Client: An aspartate on a strand of this UPF0033 domain-containing protein meets both chains of my antibody Fv. What surrounds it?

Target: MEDYEITETLDVTGQNCPMPVVKTKQAVDELDAGAVLEVLATDPGSVSDLGGWAETTDGVELLDQDADEADGRYTHYVRKTE

Starting design: VH: QVQLVQSGAEVKKPGSSVKVSCKASGGSIRRFSISWVRQAPGQGLEWMGWIGRSGGVTNYAQKFQGRVIITADESSNTAYMELNSLKSEDTAVYYCAKVKVIRDVESDSYRLDGLKIWGQGTMVTVSS VL: DIVLTQTPLSLPVSLGDQASISCRSSQSLLDSNGENFLHWYLQKPGQSPKLLIYKVSNRASGVPDRFSGSGSGTDFTLKISRVEAEDLGVYFCSQDGHSGSSTFGAGTKLELK

The two are predicted to dock like this:
């Protein structure tokens, strides 16, 4: 798949909208440019929320999303670009 | 292919300090965390602490709290472990290792995802 | 504090034997996601430790499939299906999922009979 190294993991499992997005933004702001944050969530709404947030936010890039709907597990990969 | 190369062996007197360096190549220390582990001769492994990437967070083992300082210098791509007030029981090989830190929002705590790449070790001998 | 107890402390084998090493935790390592942050390392004489298995059953890169891990909660096992000479050394289990701290077992020395 894409060849990137995960800098840190943020576990927002058990958190519901809007907390996954809020916590992801906070964590990304604390990282250096080029860092990749892996975000672990259980709220299915995190898929559209993080997707929309990344699309409309300068300085971040959504690299991938992995949805396991059967287990209610969602993984998001976000790069800080600036 | 991150590699970690540590500073050379040191002989120290009781009461002094040592600062061991851990230089990264093949990757930037801005993008991973460093954990420090030591091993006394003929003994097992003992965790000392780690430094994360988010906000420069450090976490130290209680045994070393107040004596250990773990830092990272991003411009030289080098992490450091300083151990103060040395005693003879601090004689050990000191290792740095690359680790991924997992921040758990619900519990406001951290987990580590295994020590994947290790430095070669630095022998520190404390004797009079 | 979490204590990891490894058994046996010394495991003499012949090459080609199956080997099994136990790691028991004083507290459950099962987190809210159903994961256990329990890892296995091999330290060969004169070398740095090397990660073999992370989070119970996942083999690290380059680790042969003769190594396998299992367990949950408090009881964990590392198995080697056919011991080779390169497998000799000291095996450590560790936990990394409690309060951001790490704990290591005392080690199990895998050695020739």
């Amino acid at each position: 798949m894409e060849d990137y190294e995960i800098t840190e993991t943020l576990d927002v499992t058990g958190q519901n909208c809007p907390m996954p997005v809020v916590k992801t933004k906070q964590a990304v702001d604390e990282l250096d440019a080029g860092a990749v944050l892996e975000v672990l969530a259980t709220d299915p709404g995190s898929v559209s929320d993080l997707g929309g947030w990344a699309e409309t936010t300068d300085g971040v890039e959504l690299l991938d999303q992995d949805a396991d709907e059967a287990d209610g597990r969602y993984t998001h990969y976000v790069r800080k670009t600036e | 292919q991150v590699q970690l190369v540590q500073s050379g062996a040191e002989v120290k007197k009781p009461g002094s300090s040592v600062k061991v360096s851990c230089k990264a190549s093949g990757g930037s220390i801005r993008r991973f965390s460093i954990s420090w582990v030591r091993q006394a001769p003929g003994q097992g492994l003992e965790w000392m602490g780690w430094i994360g990437r988010s906000g420069g967070v450090t976490n130290y083992a209680q045994k070393f709290q107040g004596r250990v300082i773990i830092t990272a210098d991003e411009s030289s791509n080098t992490a450091y472990m300083e151990l103060n007030s040395l005693k003879s029981e601090d004689t050990a090989v000191y290792y740095c290792a690359k680790v991924k830190v997992i921040r758990d929002v619900e519990s406001d705590s951290y987990r580590l995802d295994g020590l994947k790449i290790w430095g070669q070790g630095t022998m520190v001998t404390v004797s009079s | 504090d979490i204590v990891l107890t490894q058994t046996p402390l010394s495991l003499p084998v012949s090459l080609g034997d199956q080997a099994s090493i136990s790691c028991r935790s004083s507290q459950s390592l099962l987190d809210s996601n159903g994961e256990n942050f329990l890892h296995w390392y091999l330290q060969k004489p004169g070398q740095s430790p090397k990660l073999l298995i992370y989070k119970v059953s996942n083999r690290a890169s380059g680790v042969p499939d003769r190594f396998s891990g299992s367990g949950s909660g408090t009881d964990f096992t590392l198995k080697i299906s056919r011991v080779e000479a390169e497998d000799l050394g000291v095996y450590f289990c560790s936990q990394d999922g409690h309060s951001g701290s790490s704990t290591f077992g005392a080690g199990t020395k895998l050695e020739l009979k």

Consultant: Every structure and outcome here is computed, and nothing is measured. Numbering runs sequentially along each chain, not by an antibody scheme. That aspartate is target D11. The heavy-chain CDR-H3 loop pairs backbone to backbone with target T9 and D11, while heavy-chain K98, K100 and R111 form salt bridges with target E5, E38 and D11 respectively.

Client: The first design has heavy-chain I102F, R103N and R111H. I102 rests on target T9, R103 pairs with the strand beside target L10, and R111 bridges to target D11. Do these replacements reduce affinity?

Consultant: Yes, predicted affinity falls sharply. No reliable pose emerges, so there are no new contacts to read. Removing two positive charges near an acidic site may contribute.

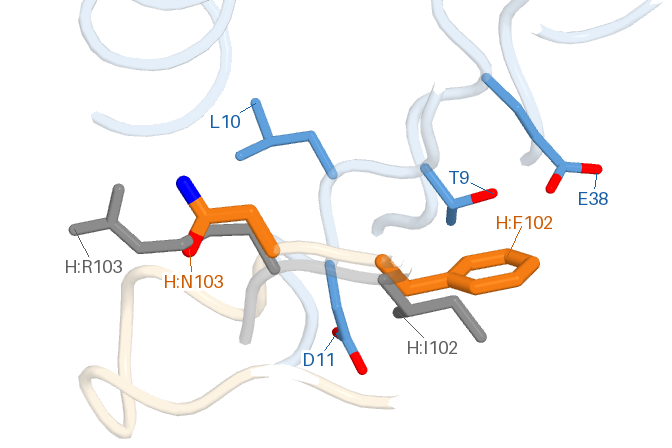
Heavy-chain R103N and I102F are laid onto the earlier pose by target T9, L10, D11 and E38, with old side chains gray, new ones orange and target residues blue. Dashes in these pictures mark polar contacts in a single prediction; the text follows the consensus of the predictions, so the two can differ.

Client: How would heavy-chain R30K and V101A change engagement? R30 lies against target D32, and V101 pairs with the backbone of target T9.

Consultant: They greatly weaken predicted engagement, leaving the binder's placement uncertain. Lysine keeps the charge and alanine can make the same backbone bond, so the old contacts don't explain it.

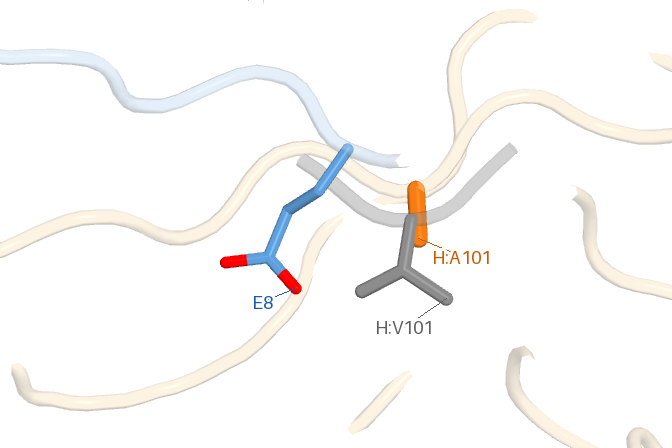
Heavy-chain V101A is shown near target E8.

Client: Light-chain N33, in CDR-L1, hydrogen-bonds to target D11 and R73. Verdict on N33F?

Consultant: Beneficial in the prediction, making this the best design so far. Phenylalanine gives up those hydrogen bonds and lies against target T13, L40 and R73. Covering their nonpolar parts with a ring is probably worth more than the exposed polar bonds.

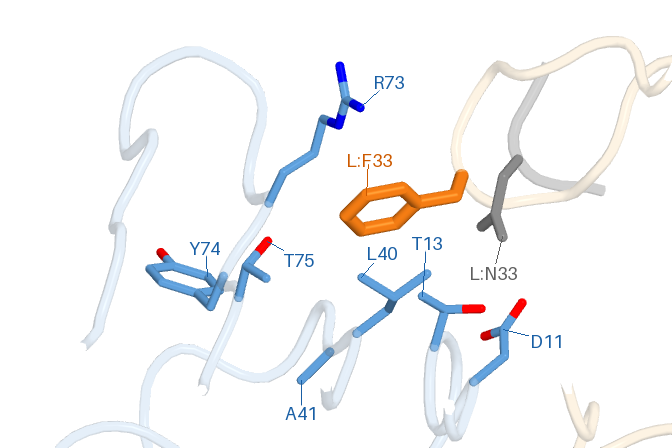
Light-chain N33F is shown among target D11, T13, L40 and R73.

Client: With that kept, is binding preserved, improved or reduced following heavy-chain R53H, S54Q and V101Q? In CDR-H2, R53 touches target T7 and S54 bonds to target E8 and E30, while V101 pairs with target T9.

Consultant: Predicted binding improves, and all three carry forward. Heavy-chain H53 contacts target T7 and E8, hydrogen-bonding to the latter. Heavy-chain Q54 bonds to the backbone of target E30 and D32 and touches L31, while heavy-chain Q101 keeps the strand pairing. Glutamine's longer reach at position 54 may help, but no replacement is tested alone.

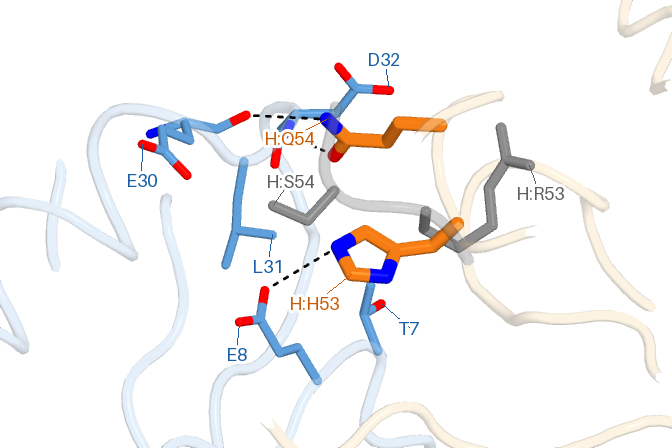
Heavy-chain S54Q and R53H appear by target T7, E8 and E30 to D32, with the old binder laid onto the new pose.

Client: Heavy-chain F32, in CDR-H1, only grazes target E5. Does F32N reduce how well the binder holds on?

Consultant: Yes, the modelled hold is much reduced. Asparagine also just grazes target E5, but distant contacts shift, and light-chain S32 loses its bond to target T13. The ring may support the binder's own loops.

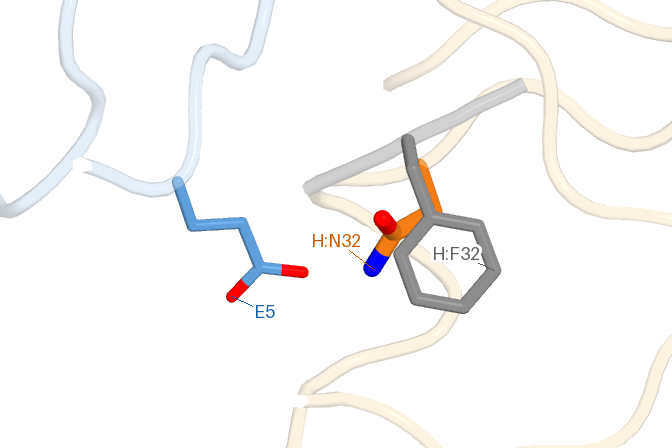
Heavy-chain F32N is shown beside target E5.

Client: Do heavy-chain R111M and light-chain F33N reduce affinity? The arginine bridges to target D11, and the ring now covers target T13, L40, R73 and Y74.

Consultant: Yes, predicted affinity decreases. Methionine finds no lasting contact, and asparagine bonds to target T13 and R73 but leaves L40 and Y74. Light-chain E35 also loses its salt bridge to target R73. Lost charge pairing and lost packing could both matter.

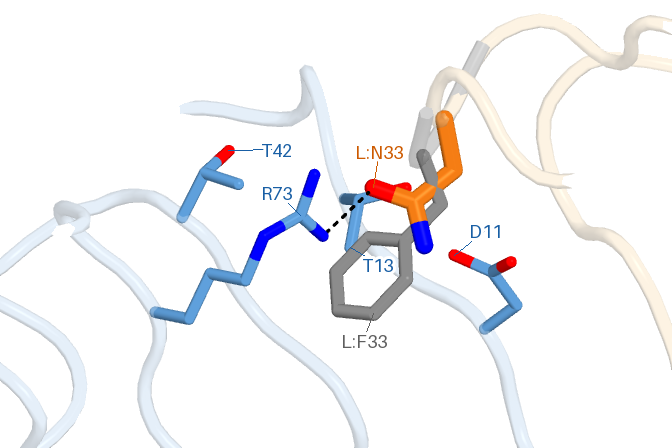
Light-chain F33N appears by target D11, T13, T42 and R73, with the old binder laid onto the new pose.

Client: How would heavy-chain I102Y and light-chain F33Q change engagement? They replace the isoleucine on target T9 and the same ring over target L40.

Consultant: Computed engagement is far weaker. Tyrosine touches target T9 and L40 and bonds to D11, while glutamine bonds to target T13. Heavy-chain R111 loses its salt bridge, so tyrosine may be displacing a better partner for target D11, on top of the lost light-chain ring.

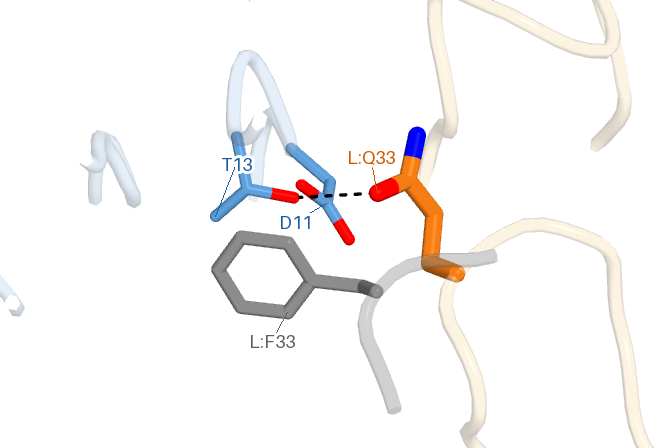
Light-chain F33Q appears by target D11 and T13, with the old binder laid onto the new pose.

Client: Verdict on heavy-chain Q54S and Q101V with light-chain F33N? The current residues meet target E30 to D32, T9 and the L40 patch respectively.

Consultant: Strongly detrimental, as modelled. Serine scarcely reaches target E30, valine keeps the backbone bond, and asparagine bonds to target D11 and T13. These reversions probably cost packing on both flanks of the strand.

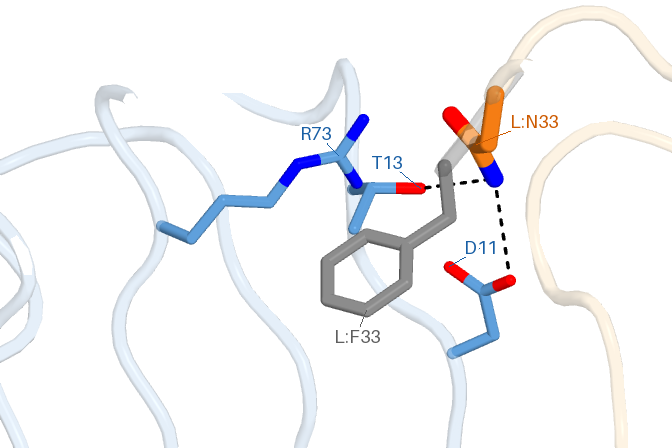
Light-chain F33N appears by target D11, T13 and R73, with the old binder laid onto the new pose.

Client: Is binding preserved, improved or reduced following heavy-chain H53Y and Q101R? H53 sits on target T7 and E8, and Q101 pairs with target T9.

Consultant: Predicted binding is about preserved, so the best design so far stands. Tyrosine keeps histidine's contacts and adds target L31, while arginine adds a salt bridge to target E8. The cost of shedding water may offset these extra contacts.

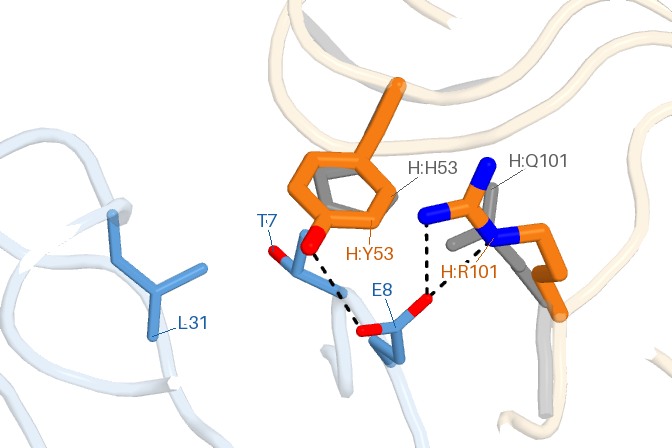
Heavy-chain H53Y and Q101R are shown with target T7, E8 and L31.

Client: Do heavy-chain R30H and F32L with light-chain S32A loosen the hold? The arginine now forms a salt bridge with target D32, the phenylalanine grazes target E5, and the serine bonds to target T13.

Consultant: Yes, the expected hold is far looser. Histidine hydrogen-bonds to target D32, leucine rests on target E5, and alanine makes no stable contact. Heavy-chain K100 also loses its bond to target T9. Weaker polar pairing or altered loop support could be responsible.

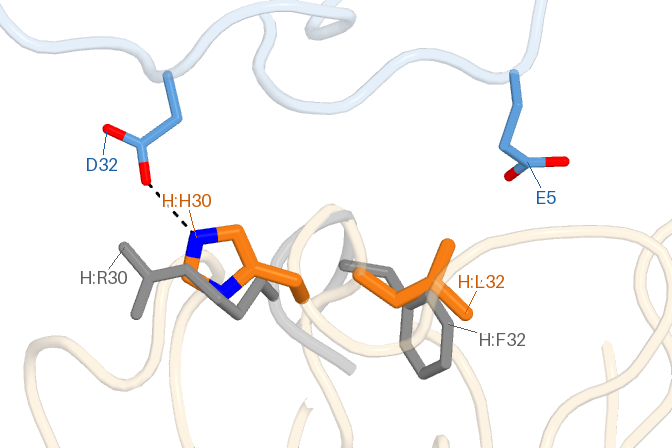
Heavy-chain R30H and F32L are shown with target E5 and D32.

Client: In CDR-H3, heavy-chain E106 skims target T13 and Q15, and heavy-chain G114 has no consistent target contact. Do E106S and G114A reduce affinity?

Consultant: No, predicted affinity increases, and this becomes the best design so far. Serine only brushes target D11, T13 and Q15, and alanine gains no partner, so contacts don't explain the gain. Removing a negative charge near an acidic target may help, as may stiffening the loop.

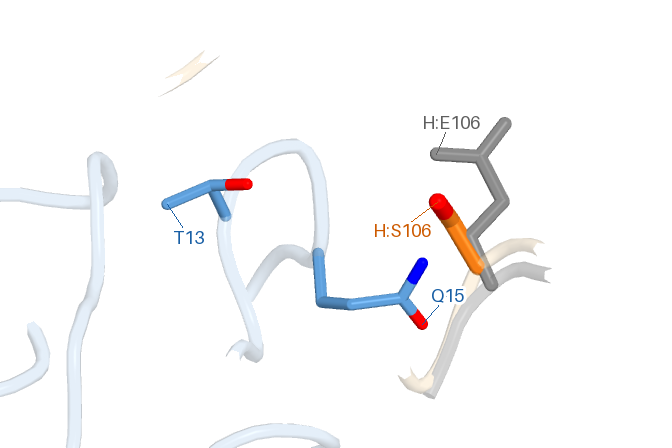
Heavy-chain E106S is shown near target T13 and Q15.

Client: How would heavy-chain I102P alone change engagement? The isoleucine still rests on target T9.

Consultant: It greatly weakens modelled engagement, and no dependable pose remains. Proline restricts the backbone and lacks an amide hydrogen, so it probably distorts the stretch that pairs with the target strand.

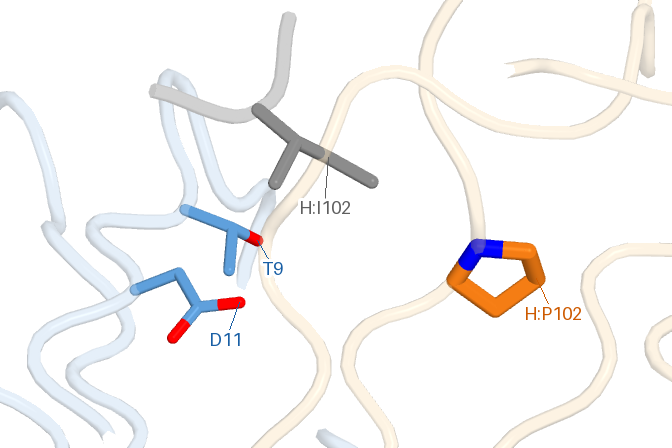
Heavy-chain I102P is laid onto the earlier pose by target T9 and D11.

Client: Verdict on heavy-chain K100L with I102N? The lysine touches target I6 and E8, bonds to T9 and bridges to E38, and the isoleucine covers target T9.

Consultant: Predicted to be severely detrimental, with no trustworthy placement. Leucine cannot supply lysine's polar bonds, and asparagine lacks isoleucine's nonpolar bulk. Either loss might unseat the loop.

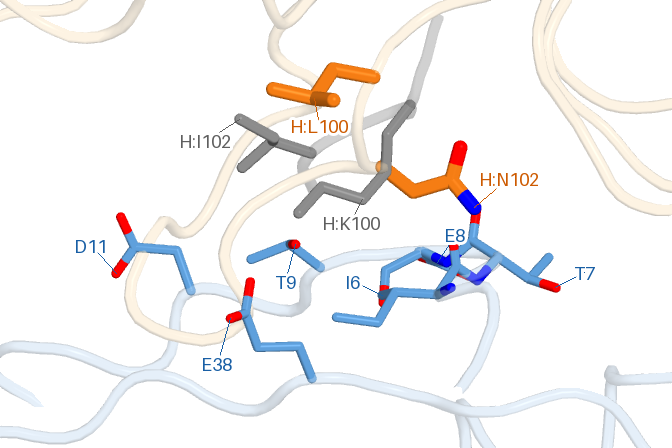
Heavy-chain K100L and I102N are laid onto the earlier pose by target I6 to T9, D11 and E38.

Client: Is binding preserved, improved or reduced following heavy-chain R30K and I102H? These alter the salt bridge to target D32 and the packing on target T9.

Consultant: Reduced, according to the prediction. Lysine touches target D32 without bridging, though heavy-chain R31 takes over that pairing. Histidine keeps target T9 and bonds to D11, while heavy-chain H53 loses packing on target E8. The added hydrogen bond apparently doesn't compensate for the other changes.

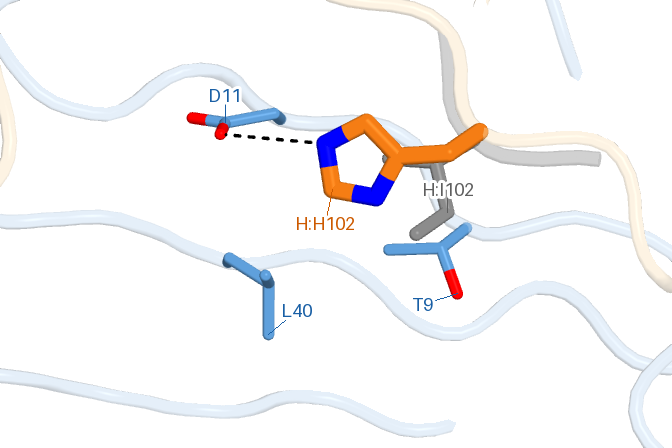
Heavy-chain I102H is shown with target T9, D11 and L40.

Client: Heavy-chain H53Y and Q101R return, now alongside S106 and A114. The old residues still meet target T7, E8 and T9. Does the pair loosen the hold?

Consultant: No, the computed hold is essentially unaffected, and neither is kept. Tyrosine again reaches target L31 and arginine bridges to target E8, suggesting these positions tolerate variety without necessarily rewarding it.

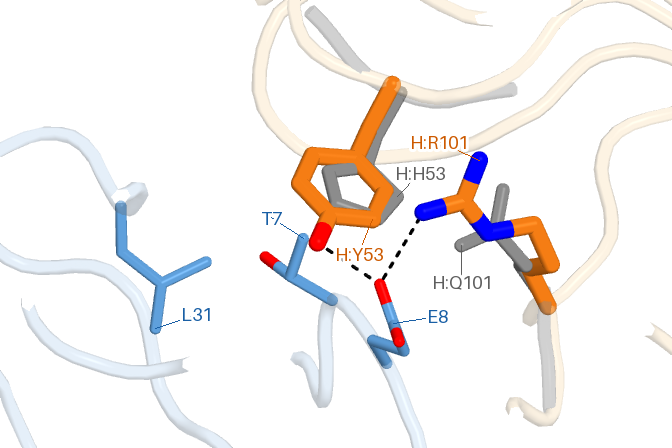
Heavy-chain H53Y and Q101R are shown beside target T7, E8 and L31.

Client: Do heavy-chain I102R and light-chain G34S reduce affinity? The isoleucine lies on target T9, and the glycine just brushes target R73.

Consultant: Yes, affinity is predicted to decrease. The new arginine keeps target T9 and bridges to D11, but heavy-chain R111 loses its own bridge, so one pairing seems merely to replace another. Serine makes no lasting contact and may disturb a turn suited to glycine.

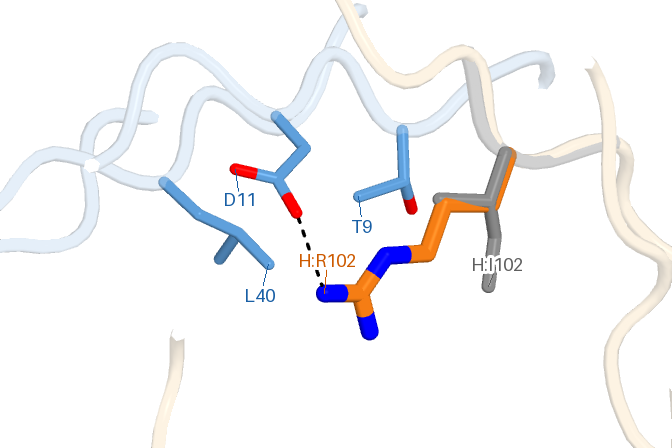
Heavy-chain I102R is shown with target T9, D11 and L40.

Client: How would heavy-chain R31Y and S106A with light-chain G34P change engagement? The arginine bonds to target T7 and A33 and rests on target G34 and A35. The serine skims target D11, T13 and Q15, and the glycine skims target R73.

Consultant: Predicted engagement weakens greatly. Tyrosine retains arginine's contacts, while alanine and proline hardly touch the target. Light-chain S32 and F33 both lose target T13, so proline may be reshaping CDR-L1, though the lost positive charge could also matter.

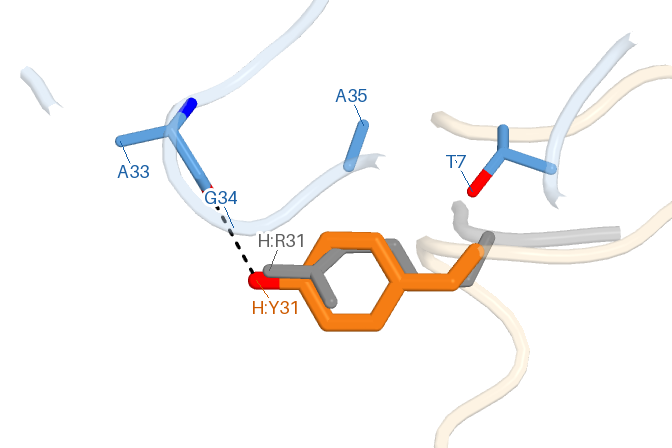
Heavy-chain R31Y is shown with target T7, A33, G34 and A35.

Client: Which design is best overall?

Consultant: The one carrying light-chain N33F and heavy-chain R53H, S54Q, V101Q, E106S and G114A. It is predicted to bind far better than the start, with a confidently modelled interface.

Final design: VH: QVQLVQSGAEVKKPGSSVKVSCKASGGSIRRFSISWVRQAPGQGLEWMGWIGHQGGVTNYAQKFQGRVIITADESSNTAYMELNSLKSEDTAVYYCAKVKQIRDVSSDSYRLDALKIWGQGTMVTVSS VL: DIVLTQTPLSLPVSLGDQASISCRSSQSLLDSFGENFLHWYLQKPGQSPKLLIYKVSNRASGVPDRFSGSGSGTDFTLKISRVEAEDLGVYFCSQDGHSGSSTFGAGTKLELK

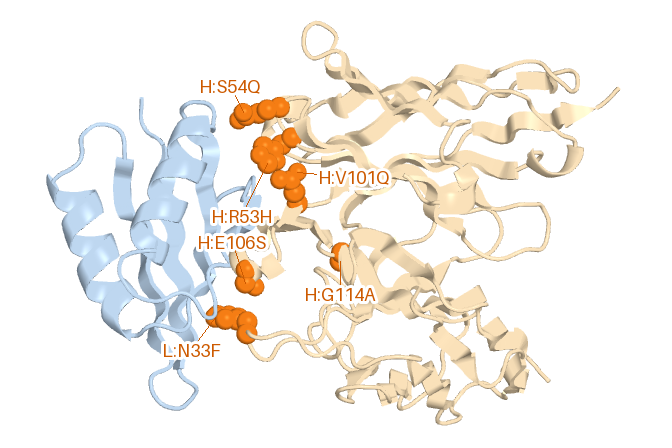
The whole final complex shows the target in pale blue, the binder in pale orange and the side chains that differ from the start as orange spheres.

Client: What does this target want from a binder?

Consultant: The predictions favor backbone pairing from heavy-chain 101, 103 and 105 to target T9 and D11, with nonpolar packing from heavy-chain I102 and V105. Positive side chains at heavy-chain 30, 98, 100, 103 and 111 meet target D32, E5, E38, E30 and D11 respectively.

On one flank they favor phenylalanine at light-chain 33 over the target's L40 patch, the only gain traced to a single replacement. On the other they favor histidine or tyrosine at heavy-chain 53 with glutamine at 54. Heavy-chain S106 and A114 help as a pair.

They argue against proline at heavy-chain 102 and asparagine at heavy-chain 32. Every design replacing heavy-chain R30, I102 or R111, or light-chain G34, also fares worse, though mostly with other replacements involved. Be wary of adding a polar contact to target D11 at the expense of existing packing or its salt bridge.